Designing an antibody against a conjugal transfer protein

The surface this antibody covers on its target, a conjugal transfer protein, combines a cysteine-bearing loop with neighbouring strands that carry leucine and valine side chains. All structures and binding outcomes here are computational estimates, and none has been measured.

The target sequence is: MNETVWLRCPVCGNKTRLKVRHDTELINFPLYCPKCKQETLINVKKTNLSVIKANTQIQKENIEL

The starting antibody Fv is: VH: EVQLVESGGGLVQPKGSLKLSCATSGFTFSDYVMHWVRQAPGKDLEWVARILIKSLNYATYYAASVKDRITISRDDSQSMLYLEMNSLRSEDTAMYYCVRGGSLFDPNVLEFWGQGTTLTVSS VL: EIQMTQTTSSLSASLGDRVTISCRASQDVDDMLNWYQQQPDGAVKLLIYYAENLESGVPSRFSGSGSGTDYSLTITNLEQEDIATYFCQQSYTEPLTFGGGTKLEIK

Here is the predicted structure of the unmutated complex.
Amino acid sequence: MNETVWLRCPVCGNKTRLKVRHDTELINFPLYCPKCKQETLINVKKTNLSVIKANTQIQKENIEL
Amino acid sequence: EVQLVESGGGLVQPKGSLKLSCATSGFTFSDYVMHWVRQAPGKDLEWVARILIKSLNYATYYAASVKDRITISRDDSQSMLYLEMNSLRSEDTAMYYCVRGGSLFDPNVLEFWGQGTTLTVSS
Amino acid sequence: EIQMTQTTSSLSASLGDRVTISCRASQDVDDMLNWYQQQPDGAVKLLIYYAENLESGVPSRFSGSGSGTDYSLTITNLEQEDIATYFCQQSYTEPLTFGGGTKLEIK
């Protein structure tokens, strides 16, 4: 069956262009949301998401690229 | 057990002000996006505002109908959500619900709702 | 802003029935469509999130389906406790918006 799920943006909940498995681990991953154009630094372990960094300046700089 | 208890509703005069509170327990409040949703008597549910978590700079978002009159805020140390409303109008008469968003994968899924508190703006 | 339409404002059914409640979005909401139950006393709970996912603790007789602009909530084996108003809500873009509700009554 479906072993992957869409990784969603922690700001707006929209799908990103990434899928994760139940055993996928992301460490200090800069997640970009194409919908809201925010970048967040995240960890994912066993489908649990946490947001590590709240640096708005990094998000604004990356969005302007 | 997740609990959300709204308070601070009541009867107010037009152009008045009111601050609603939501006391929360049974979960780590600081980990969740929080919302206010309202429902006027006999009308649809209307989303009012949301506030993000500390690592997302407590960013706030408002419905256009209430922007500039309403302020959402939170106190993570006391596990409290607030809604401050100014320049009240009759159309602000409604039941106001405190709502917890889902996990950080689901910030705009309205997972747990309080029982609501009623605001009545007299004519 | 995305308009959510529930064309059936009230619905009567018998205990044990299967009922289907429809919801239409004014544009594609990418399956970001949630269903809520509002009891007569005003209490609200989440039933279904992202079109088809059953919330923890919700009976399996509730199910959701649809994609794009057209979505449905199905309740099988209707029970007395299912007397409520059912709302859809899109979480695709701000402002978050709700349908007008479908009131379910037992005849």

Numbering is sequential along each chain. Antibody residues are marked heavy or light, and all others belong to the target.

Step 1 makes heavy S55L and N57L in CDR-H2. The serine rests on target V51 and shares a backbone hydrogen bond with A54, which the asparagine only grazes. What do leucines do here?

Result: Computed binding goes down sharply, and no reliable pose emerges. Leucine may crowd the serine's close approach to the strand, though either change could be responsible.

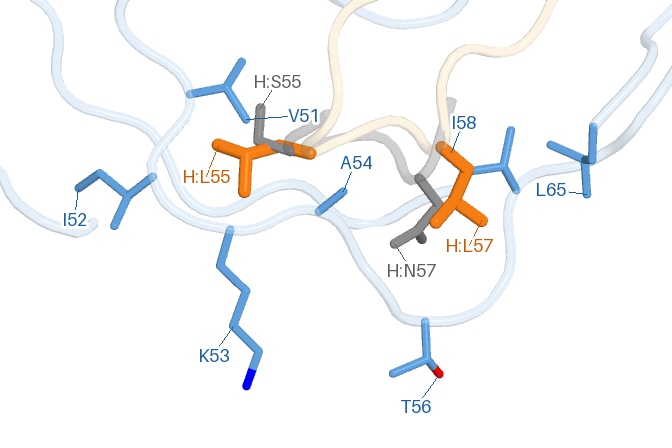
Heavy S55L and N57L near target V51, A54 and I58, with old side chains gray, new ones orange and target residues blue. These views use one predicted model apiece and draw its polar contacts as dashes; the discussion ignores those that don't recur across predictions.

Step 2 makes heavy R50V in CDR-H2, where arginine hydrogen-bonds to the backbone of target V11. How does valine compare?

Result: The variant ranks far lower and cannot be placed with confidence. Valine's short side chain cannot donate that bond, which probably matters.

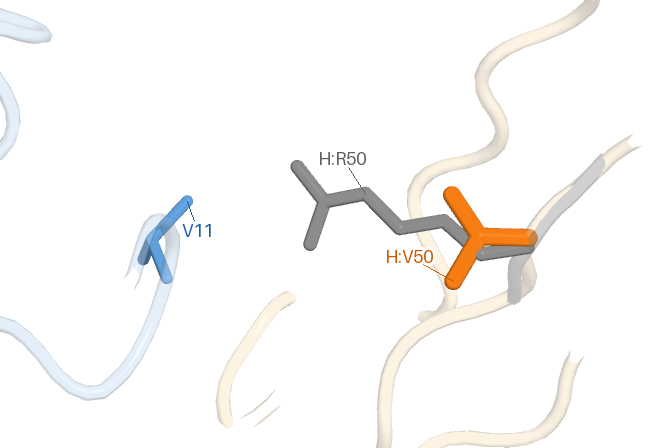
Heavy R50V beside target V11, laid onto the parent's pose.

Step 3 combines heavy L56V and F105M with light D30F and Y92L. Heavy L56 touches target P10, V11 and V51, and heavy F105 touches L7, V44, T47 and L49. Light D30 forms a salt bridge with target K15, while light Y92 engages N14 and K35. What follows from changing them together?

Result: The modelled interaction gets much weaker, with no dependable pose. Lost packing or the lost salt bridge might contribute, but the causes cannot be separated.

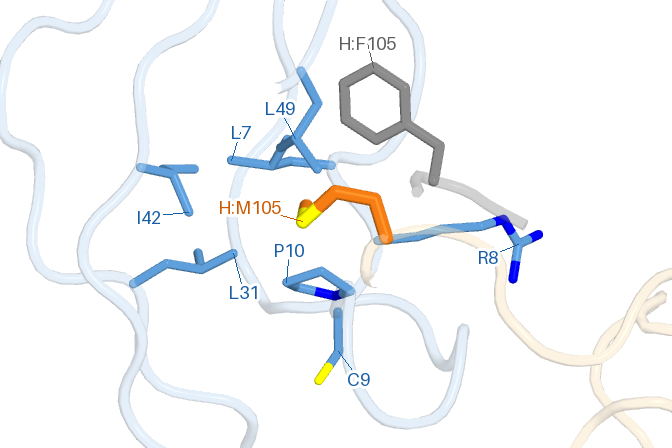
Heavy F105M near target L7, R8 and L49, laid onto the parent's pose.

Step 4 makes heavy S55W alone. What happens when tryptophan takes the serine's place against target V51 and A54?

Result: By the model, the antibody is far less likely to bind. Its placement is uncertain, but a bulky ring plausibly keeps the backbones from pairing.

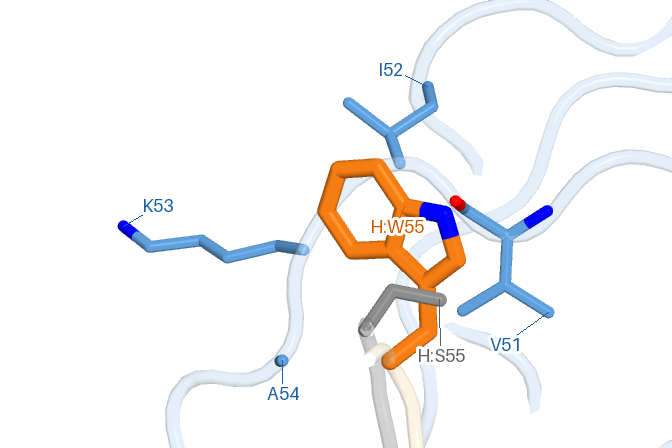
Heavy S55W along target V51 to A54, laid onto the parent's pose.

Step 5 pairs heavy S55G with L56F. Both original residues lie against target V51, and the leucine also meets P10 and V11. What comes of shrinking one and enlarging the other?

Result: The pair is expected to reduce affinity greatly, and yields no trustworthy pose. Glycine may loosen the loop, or phenylalanine may fit poorly.

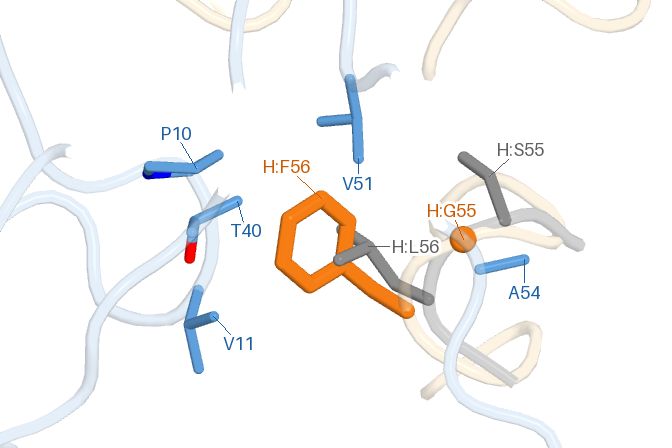
Heavy L56F and S55G near target P10, V11, V51 and A54.

Step 6 makes light Y50K in CDR-L2, where tyrosine lies against target R8. How does lysine fare?

Result: Computed binding falls steeply, and the model settles on no clear pose. A likely reason is that a positive charge replaces an aromatic surface next to a positive arginine.

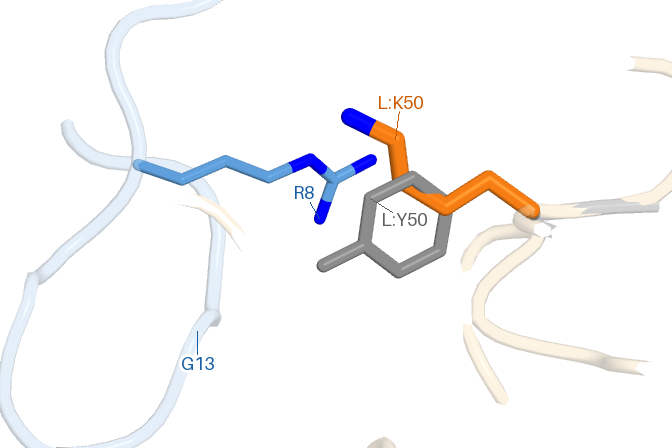
Light Y50K near target R8 and G13, laid onto the parent's pose.

Step 7 makes heavy N57Y and F105Q. The asparagine grazes target A54, while the CDR-H3 phenylalanine covers the largely hydrophobic patch around L7 and L49. What does adding a ring at one site and removing one at the other do?

Result: The variant ranks higher and becomes the parent sequence. Heavy Y57 hydrogen-bonds to the backbone of target A54 and contacts I58, as heavy L56 now also does with I58. Heavy Q105 bonds to the backbones of target R8 and T47 while still touching L49. Satisfying exposed backbone groups may explain the gain, though neither change is tested alone.

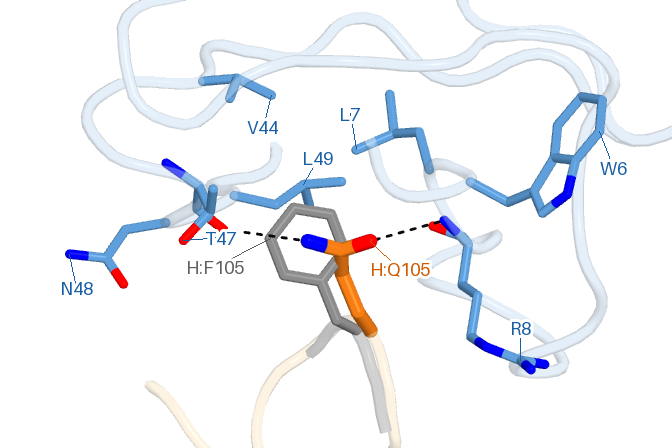
Heavy F105Q among target L7, R8, T47 and L49.

Step 8 makes light E94N in CDR-L3. The glutamate only brushes target V11, so what does removing its charge do?

Result: Computed binding goes up, and the change joins the parent sequence. The asparagine makes no lasting target contact, so contacts do not explain the gain.

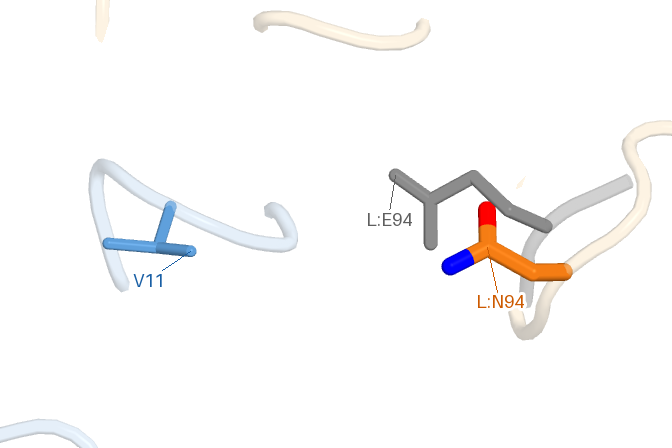
Light E94N near target V11.

Step 9 makes heavy I53P, S55A, Y57N and Q105F. The isoleucine skims target V51, the serine bonds to V51 and A54, the tyrosine to A54, and the glutamine to R8 and T47. Where does this combination rank?

Result: It ranks far lower. The proline makes no steady contact, the alanine rests on target V51, the asparagine grazes A54, and the phenylalanine returns to L7 and L49. The hydrogen bonds at these positions vanish, probably outweighing packing gained elsewhere.

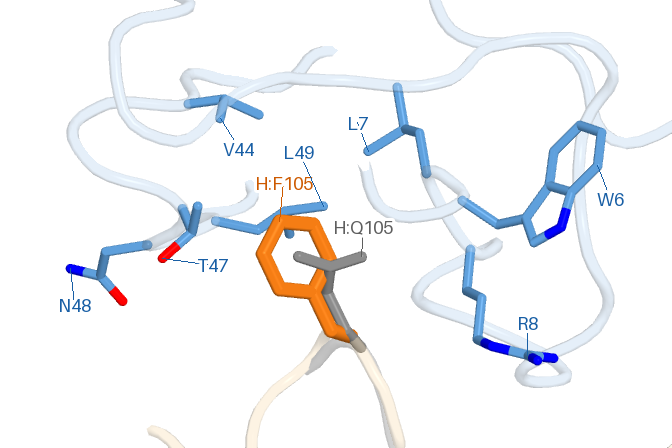
Heavy Q105F among target L7, T47, N48 and L49.

Step 10 makes heavy N108V and light Y50Q. The asparagine bonds to the backbone of target C12, and the tyrosine leans on R8. How does the interface respond?

Result: The modelled interaction becomes much weaker. Valine only skims target C12 and G13, glutamine scarcely reaches R8, and heavy Q105 loses its bond to R8. Together the changes appear to loosen the hold on this loop.

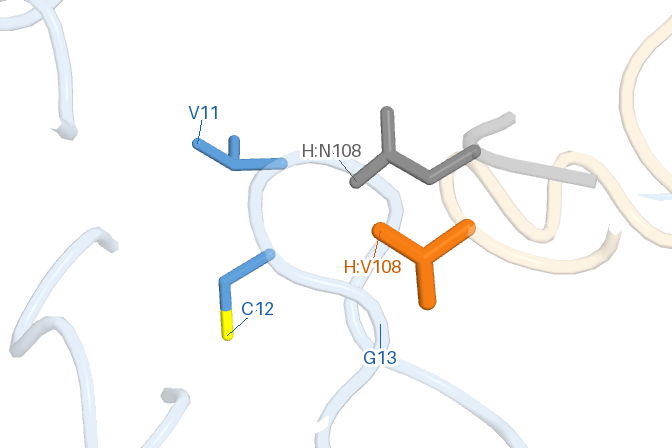
Heavy N108V beside target V11, C12 and G13.

Step 11 makes heavy Y57N, S103G, L104T and D106S. The tyrosine bonds to target A54 and the leucine touches L49, while the serine and aspartate have no steady target partner. What is the net effect?

Result: The set is expected to enhance affinity and enters the parent sequence. Heavy T104 keeps contact with target L49 and adds a bond to its backbone. Heavy Q105 settles against target R8, giving up T47 and L49, and heavy N57 only grazes A54. A better-seated CDR-H3 may be responsible, but no single change can be credited.

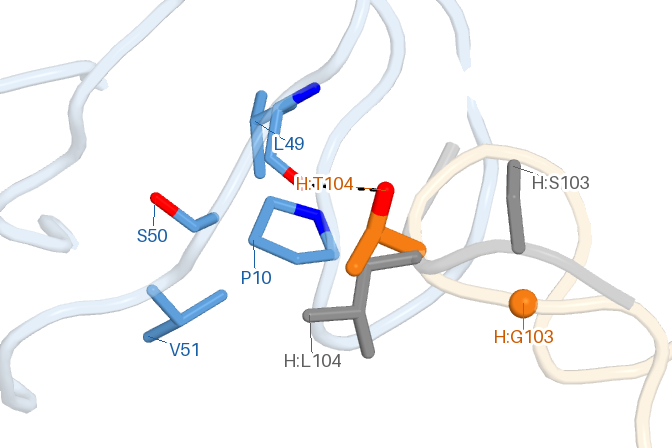
Heavy L104T and S103G near target P10, L49 and V51.

Step 12 makes heavy N108D and light Y92H. The asparagine bonds to target C12, and the tyrosine lies against N14 and K35. How do these similarly shaped replacements behave?

Result: Computed binding goes down. Aspartate loses the bond to target C12, presumably because it cannot donate one. Histidine makes backbone bonds to N14 and K35 but lacks the tyrosine's packing. Either loss could matter.

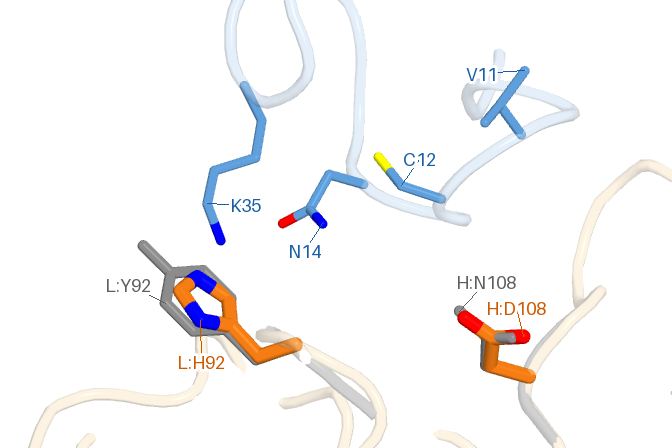
Light Y92H and heavy N108D near target C12, N14 and K35.

Step 13 combines heavy I53R and T104N with light Y50P and Y92N. The old heavy residues touch target V51 and L49, and the light tyrosines cover R8, N14 and K35. Which way does the prediction move?

Result: The variant is less likely to bind, by the model. Heavy N104 preserves the contacts with target L49, and light N92 bonds to N14 and K35, but the arginine and proline find no steady partner. Lost packing is a plausible cause.

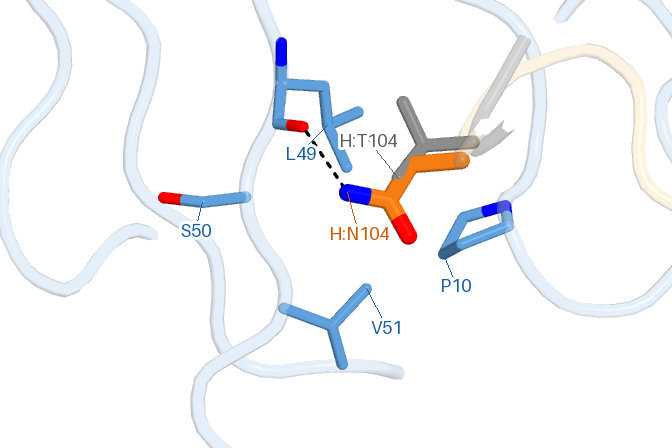
Heavy T104N near target P10, L49 and V51.

Step 14 makes light Y92R alone. What does arginine do where tyrosine lies against target N14 and K35?

Result: Computed binding drops sharply. Arginine hydrogen-bonds to target N14 but brings positive charge close to K35. Repulsion probably compounds the loss of the ring's packing.

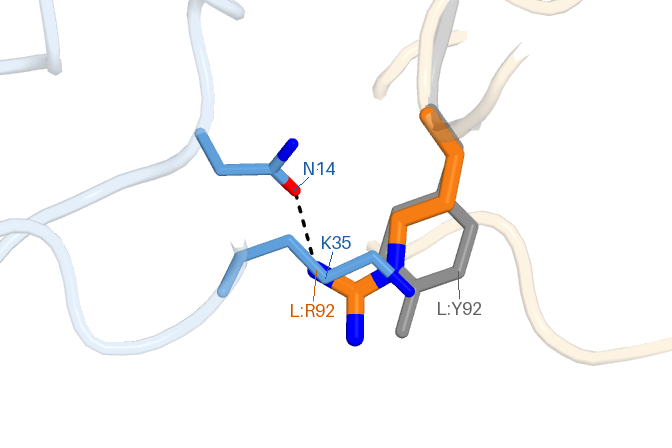
Light Y92R beside target N14 and K35.

Step 15 makes heavy T104P. Threonine touches target L49 and bonds to its backbone. How does proline compare?

Result: It ranks about the same, and the parent sequence stays. Proline keeps the packing without the hydrogen bond, suggesting that this bond is dispensable.

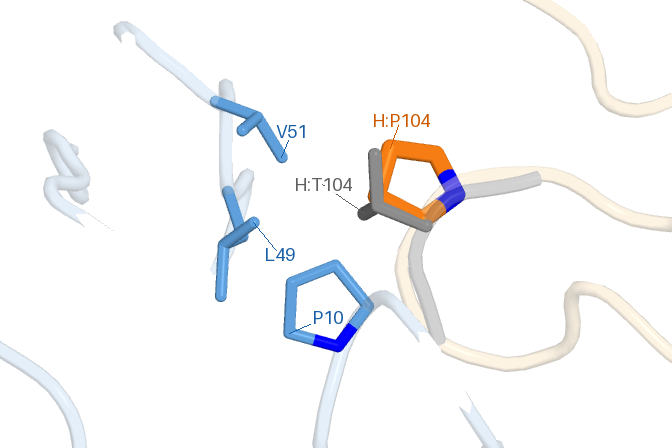
Heavy T104P near target P10, L49 and V51.

The best design comes from step 11 and ranks far higher than the start, with a confidently predicted interface. It carries heavy S103G, L104T, F105Q and D106S, plus light E94N.

Its sequence is: VH: EVQLVESGGGLVQPKGSLKLSCATSGFTFSDYVMHWVRQAPGKDLEWVARILIKSLNYATYYAASVKDRITISRDDSQSMLYLEMNSLRSEDTAMYYCVRGGGTQSPNVLEFWGQGTTLTVSS VL: EIQMTQTTSSLSASLGDRVTISCRASQDVDDMLNWYQQQPDGAVKLLIYYAENLESGVPSRFSGSGSGTDYSLTITNLEQEDIATYFCQQSYTNPLTFGGGTKLEIK

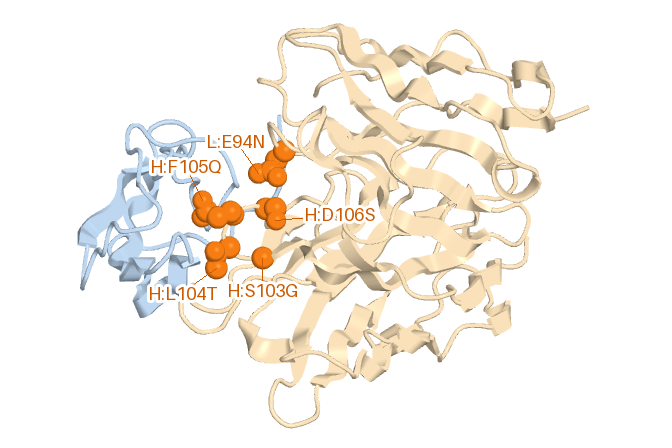
The final complex, with the target pale blue, the antibody pale orange and side chains that differ from the start as orange spheres.

What, then, does this target want? The predictions favor hydrogen-bond donors facing its loop backbone, with heavy Q105 at target R8 and heavy N108 at C12, although both positions are only tested alongside other changes. They also favor keeping heavy R50, and tyrosines at light 50 and 92 to lie against target R8, N14 and K35. Along the strands, they favor a small serine at heavy 55 beside leucine at heavy 56, and a compact threonine or proline at heavy 104 against target L49. Light 94 does better as asparagine than as glutamate. They disfavor bulk at heavy 55, loss of the donor at heavy 108, and positive charge next to target R8 or K35.